Interviewer: The target is a bacterial HicB family protein: MAKDLDYYLNLNWTLIEGEDLDFEGNPYHYIEIKEIPSFAFCAKTIEKARENYKKQLKLSLMIMLEEGEEIVEPGQGDDDDEDWESLCPGG

The starting design is an 89-residue minibinder: SERRAIRRFTRESQRRLQEAVERGFFSLAILAVEAAFGRILIERYREELSEDIIETAEEVVEAFDNGDPDRVEDALDELIDLLIEALEA

In silico complex, binder last:
């Protein structure tokens, strides 16, 4: 089967969740995706971020697929030989 | 075409919003800067996007301008829905 929008939406993306304070000291929460560095989603609560980020991700993926942009899948970028020292020890 | 405009508007808007999030865009100073950039994008694509998309994008900018993060959040959620619906049409 060809990789379509539903395929990418259901991948186990590596979510980077965090919180920070804005200029006025109010907390906000964010979700970034390790495999998609241009993606970020922010919300007032982590529950809203987790609830709503998938719609933004869907929109981003729709555009990437339509433009033919390469989409890095979870685990794909982590297989860099330098991140795994198998070349050094086994030599 | 409208599909191309939606794609370009969305990507440019997302990049600006990501930069605002990384700098704590709930700060009033940063909200004012991001509101100004949002107006530029809206005017650039005004004749290529539907009135619903433009009006919702203007609500996001107004909420940015007023430092109202709850309104920003709600308007962005609606804008994302409208953009998805337009791309799926």

Where do they meet?

Designer: Binder helices 1 and 4 lie against a target helix, where charged residues flank the nonpolar Leu59, Met62 and Ile63. The site extends onto target strands bearing Tyr28, Tyr30 and Cys42. All structures and effects on binding here are computed, not measured.

Interviewer: What does E88F do?

Designer: Binder Glu88, on helix 4, forms a salt bridge with target Lys58. The mutation is predicted to weaken binding. No reliable pose emerges, but phenylalanine cannot supply that charge pairing, which may explain the loss.

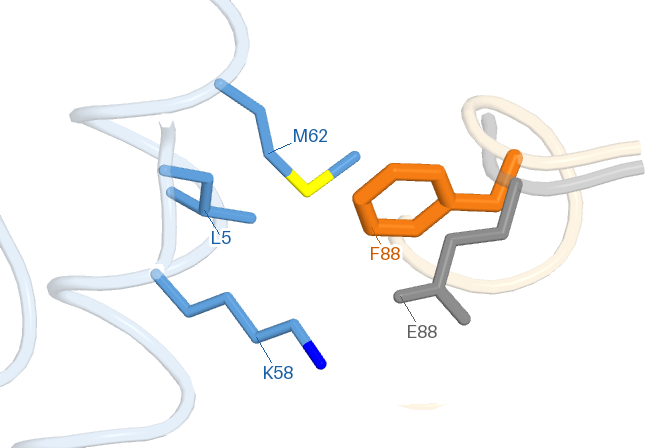
E88F, with the old side chain gray, the new one orange, and target Leu5, Lys58 and Met62 blue. Dashes in these pictures mark polar contacts in a single prediction; the discussion ignores those that don't recur across predictions.

Interviewer: And T10L with L28H?

Designer: Thr10 on binder helix 1 rests against target Leu59 and Ile63, while Leu28 on helix 2 grazes target Phe23. Predicted binding weakens sharply. Without a dependable structure, the cause stays open.

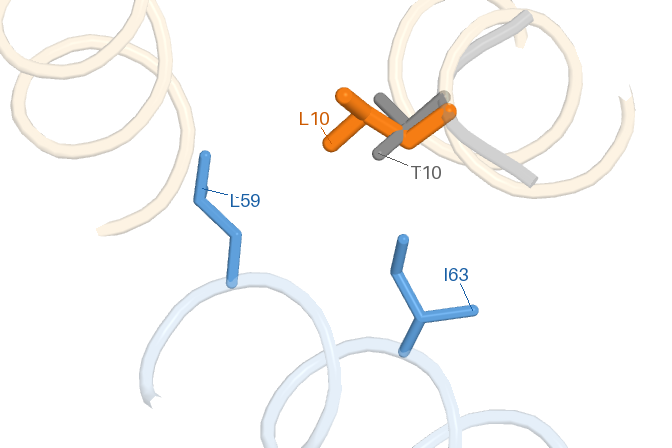
T10L beside target Leu59 and Ile63.

Interviewer: What about Q18L and F26R?

Designer: Binder Gln18 hydrogen-bonds to target Pro37's backbone, and the binder's loop residue Phe26 covers target Tyr28 and Cys42. Modelled binding hardly changes, so neither mutation is kept. Leucine loses the hydrogen bond, while arginine bonds to target Tyr30 and Glu32, perhaps compensating.

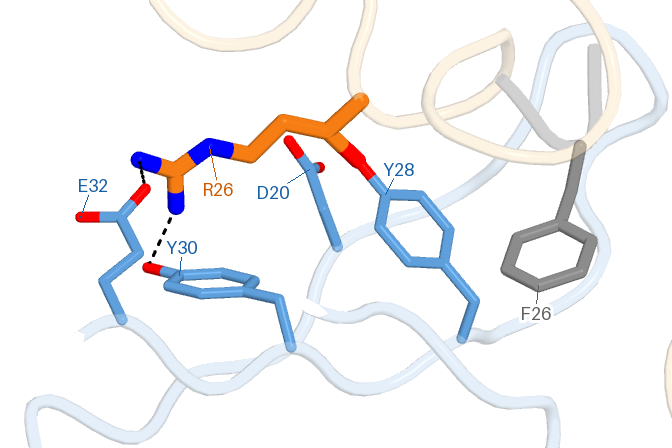
F26R, overlaid near target Asp20, Tyr28, Tyr30 and Glu32.

Interviewer: How do R3Y and E73Y fare?

Designer: Binder Arg3 pairs with target Glu66; binder Glu73 engages target Lys48 and the Lys44 backbone. This variant is predicted to weaken binding. Its placement is uncertain, though losing two salt bridges could explain the decline.

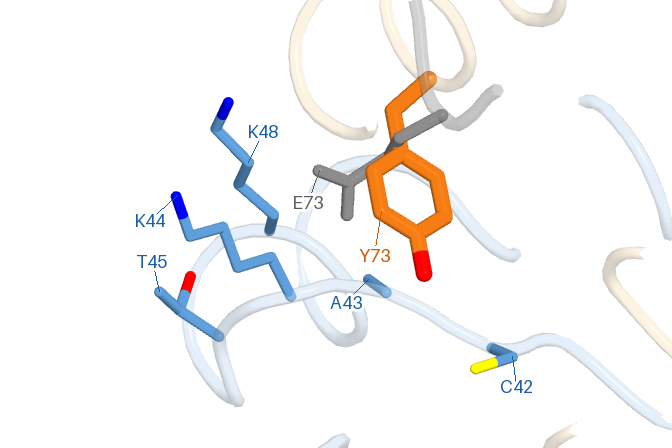
E73Y near target Ala43, Lys44 and Lys48.

Interviewer: What happens with F25L, I80W and I84L?

Designer: The binder's loop residue Phe25 has no stable contact, while Ile80 and Ile84 on helix 4 line the target helix from Lys55 to Met62. Expected binding is much weaker, with no trustworthy pose. Reshaping both isoleucines may spoil a close fit.

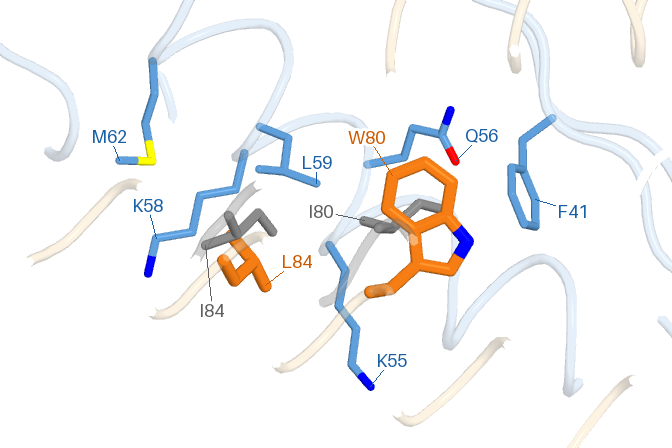
I84L and I80W near target Lys55, Gln56, Leu59 and Met62.

Interviewer: And Q14Y, E22N and S27N?

Designer: In the binder, Gln14 hydrogen-bonds to target Ser60, Glu22 lacks a regular partner, and Ser27 brushes target Asp22 and Phe23. Together the mutations are predicted to weaken binding. Tyrosine might be too bulky, but the geometry is unresolved.

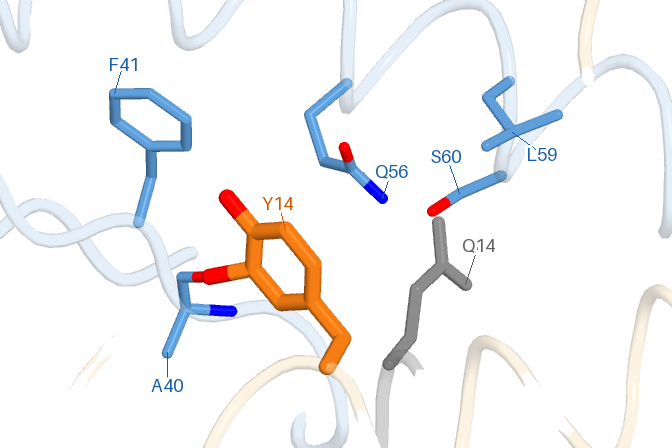
Q14Y near target Gln56, Leu59 and Ser60.

Interviewer: What about L87A with E88Q?

Designer: Near the binder's C-terminus, Leu87 meets target Met62 and Glu88 pairs with target Lys58. Predicted binding falls steeply. There is no reliable pose, but removing nonpolar bulk and charge together plausibly loosens this end.

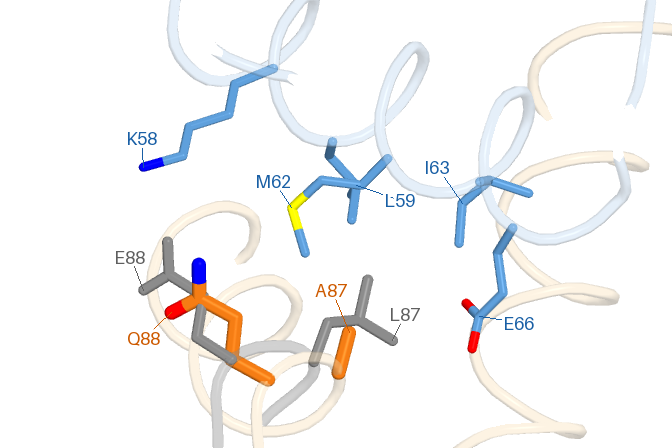
L87A and E88Q near target Lys58, Met62 and Ile63.

Interviewer: How about R11V, G24M and D77Y?

Designer: Binder Arg11 pairs with target Glu67 and Glu69, and binder Asp77 with target Lys55; the binder's Gly24 has no lasting contact. The prediction is weaker binding, with uncertain placement. Lost charge complementarity is a possible cause.

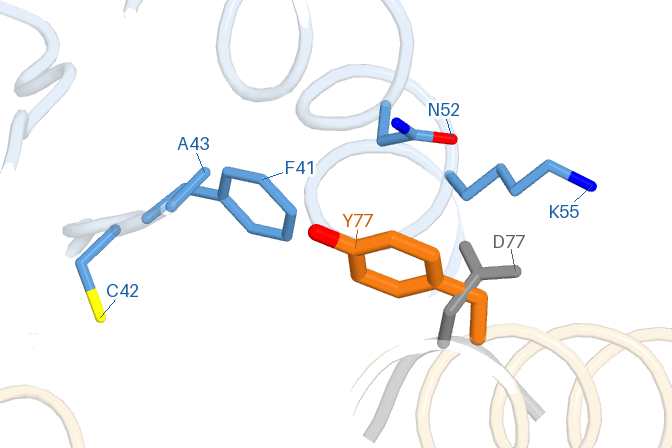
D77Y near target Phe41, Asn52 and Lys55.

Interviewer: What do Q14T and D70Y do?

Designer: They replace the binder's hydrogen-bond partner for target Ser60 and its salt-bridge partner for target Lys44. Modelled binding weakens. Threonine makes no consistent contact, probably being too short, and tyrosine lies against target Lys44 without balancing its charge.

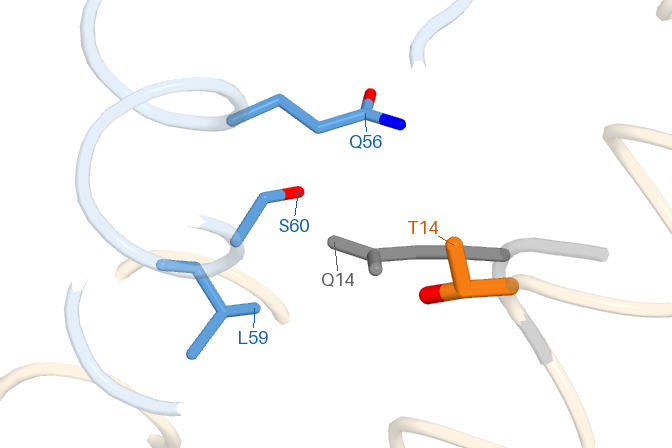
Q14T near target Gln56, Leu59 and Ser60.

Interviewer: And D70Q, L83K and I84W?

Designer: Along binder helix 4, Asp70 pairs with target Lys44, while Leu83 and Ile84 both touch target Leu59. The variant is predicted to weaken binding greatly. Its pose is unresolved, but charge and a large ring probably suit this nonpolar patch poorly.

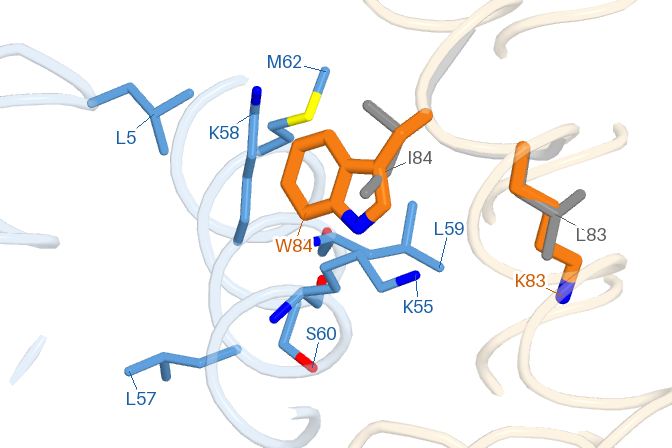
I84W and L83K, laid onto the parent's pose near target Lys58, Leu59 and Met62.

Interviewer: What about R11M and D74E?

Designer: Binder Arg11 touches target Ile63 besides making its salt bridges; binder Asp74 has no stable partner. Computed binding weakens. Methionine contacts target Ile63 and Glu67 but forms no salt bridges, which may be the cost, and the new glutamate stays unengaged.

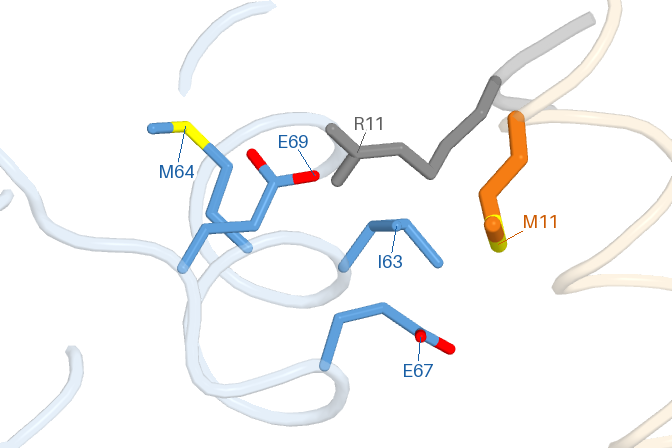
R11M near target Ile63, Glu67 and Glu69.

Interviewer: How do F26Y and L28F compare?

Designer: Binder Phe26 sits against target Tyr28 and Cys42, and binder Leu28 skims target Phe23. Predicted binding is about the same, so the start remains the parent sequence. Tyrosine retains only target Tyr28 and the new phenylalanine has no steady partner, suggesting the lost contacts contribute little.

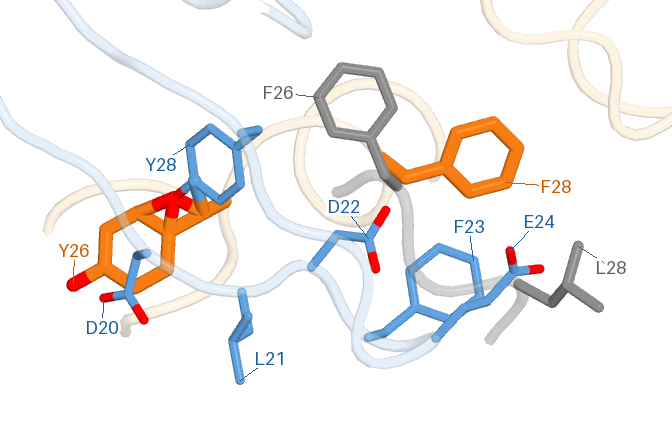
F26Y and L28F, overlaid near target Phe23 and Tyr28.

Interviewer: What happens with D81P and I84G?

Designer: On binder helix 4, Asp81 pairs with target Lys55, and Ile84 contacts target Lys55, Lys58, Leu59 and Met62. Expected binding is far weaker, with no dependable pose. Proline lacks the backbone hydrogen-bond donor a helix relies on and glycine is very flexible, so both may destabilize helix 4.

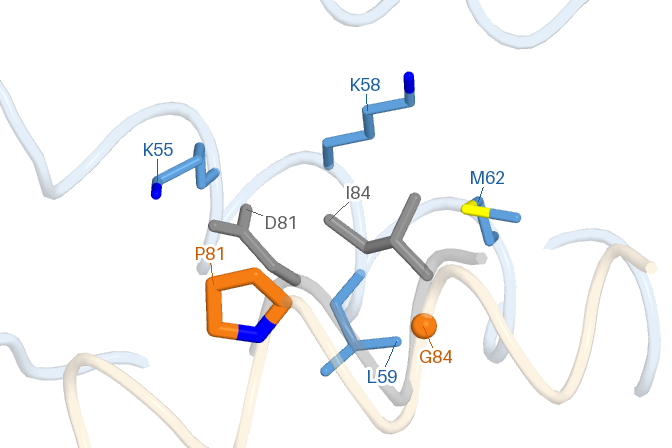
I84G and D81P, laid onto the parent's pose near target Lys55, Lys58, Leu59 and Met62.

Interviewer: And F25A with F26G?

Designer: Of these binder loop residues, only Phe26 consistently touches the target, at Tyr28 and Cys42. The pair is predicted to strengthen binding and enters the parent sequence. Glycine makes little contact, but binder Ser27 now reaches target Tyr28 and binder Ile30 reaches target Cys42, although the hydrogen bond to target Ser60 disappears. A less bulky, more flexible loop may let helix 2 settle onto the strands.

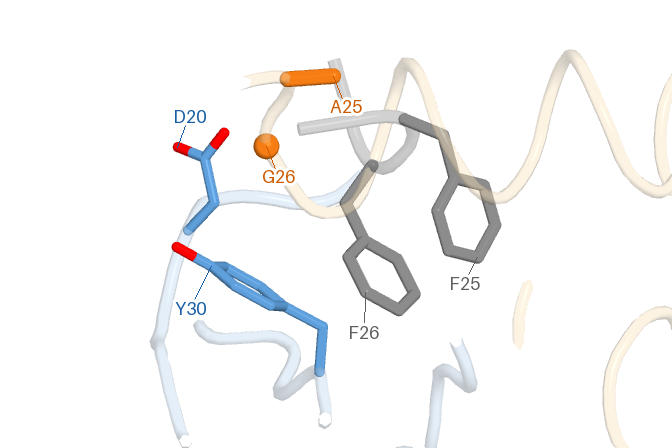
F26G and F25A, overlaid near target Asp20 and Tyr30.

Interviewer: What does S27A do to that parent sequence?

Designer: Binder Ser27 hydrogen-bonds to target Tyr28's backbone. Predicted binding holds level, and serine stays. Alanine still touches that tyrosine and bonds through its own backbone to target Asp20, so the hydroxyl seems dispensable.

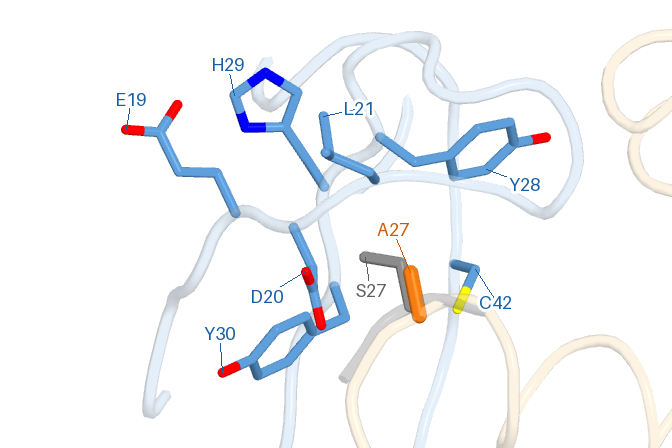
S27A near target Asp20 and Tyr28.

Interviewer: And Q18R?

Designer: Binder Gln18 now rests against target Pro37 and Ser38. Modelled binding is essentially unchanged, so glutamine remains. Arginine adds a salt bridge to target Glu32, but losses elsewhere, including binder Glu73's hydrogen bond to target Tyr28, may offset it.

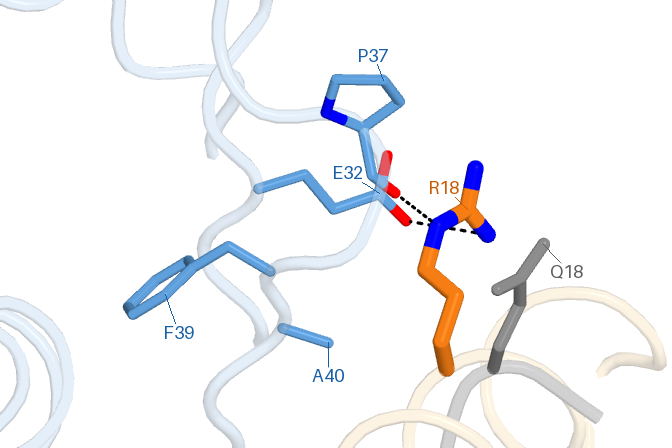
Q18R, overlaid near target Glu32, Pro37 and Ala40.

Interviewer: How do I30V and L83V fare?

Designer: Ile30 on binder helix 2 nestles against target Tyr30, Ala40 and Cys42, and Leu83 on helix 4 meets target Leu59. The variant is predicted to weaken binding severely, so neither mutation is kept. Its placement is uncertain, but the shorter valines may leave gaps at these nonpolar contacts.

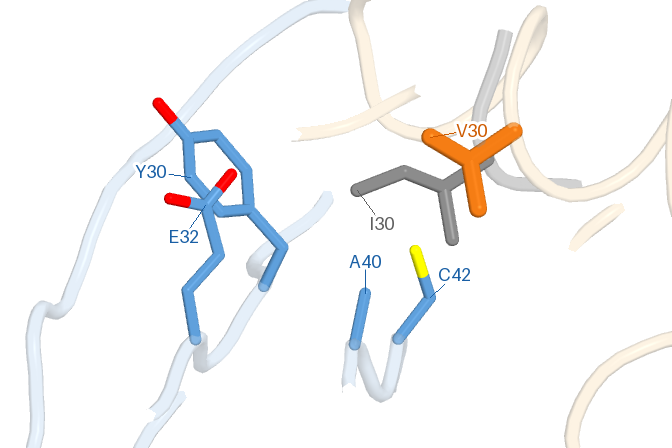
I30V, laid onto the parent's pose near target Tyr30, Glu32, Ala40 and Cys42.

Interviewer: What about F9A?

Designer: Phe9, on binder helix 1, has no persistent target contact. The mutation is predicted to strengthen binding and is carried forward. Alanine has no partner either, so the contacts do not explain the gain.

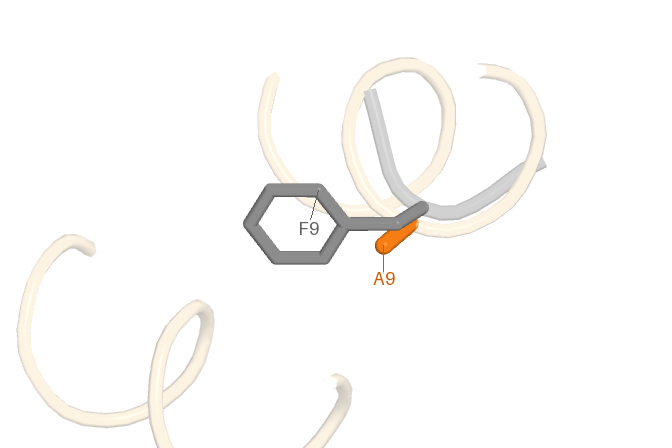
F9A, with no target residue close enough to draw.

Interviewer: And E34R, G67E and D81Y?

Designer: Glu34 on binder helix 2 grazes target Phe41, Cys42 and Gln56; the binder's loop residue Gly67 brushes target Phe23; binder Asp81 pairs with target Lys55. Predicted binding strengthens, and all three are kept. Arginine lies against target Phe41 and hydrogen-bonds to Gln56, glutamate meets target Phe23, and tyrosine has no stable contact. The added contacts may outweigh the lost salt bridge, but no single mutation can be credited.

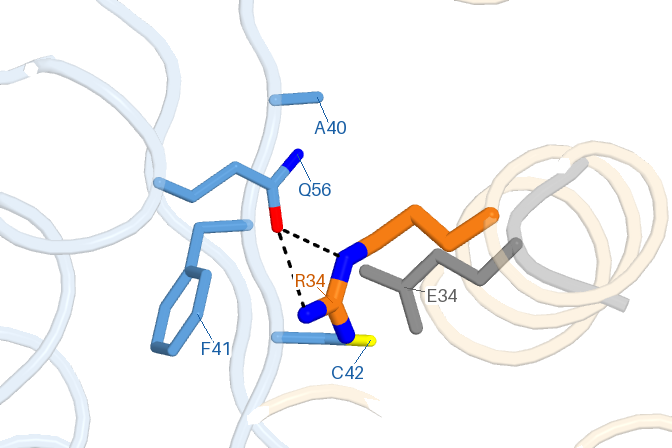
E34R near target Phe41, Cys42 and Gln56.

Interviewer: Which design is best overall?

Designer: The one carrying F9A, F25A, F26G, E34R, G67E and D81Y, with a confidently modelled interface and much stronger predicted binding than the start: SERRAIRRATRESQRRLQEAVERGAGSLAILAVRAAFGRILIERYREELSEDIIETAEEVVEAFDNEDPDRVEDALDELIYLLIEALEA

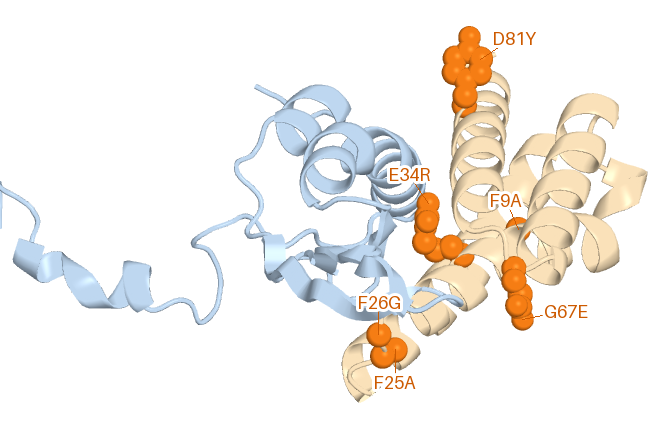
The final complex, with the target pale blue, the binder pale orange and changed side chains as orange spheres.

Interviewer: What does this target want from a binder?

Designer: The predictions favor sizeable aliphatic side chains at binder positions 80, 83, 84 and 87, over the target patch around Leu59 and Met62. Every variant altering them fares far worse, though always with more than one mutation at once. Around that patch, the predictions favor complementary charges: binder Arg3 and Arg7 facing target Glu66 and Glu67, and binder Asp70, Asp77 and Glu88 facing target Lys44, Lys55 and Lys58.

They also favor small residues at binder positions 25 and 26, with helix 2 against target Tyr28, Phe41 and Cys42. They argue against bulky rings, charges, shortened side chains or helix breakers on the nonpolar face of helix 4, and against assuming that an extra salt bridge improves predicted binding.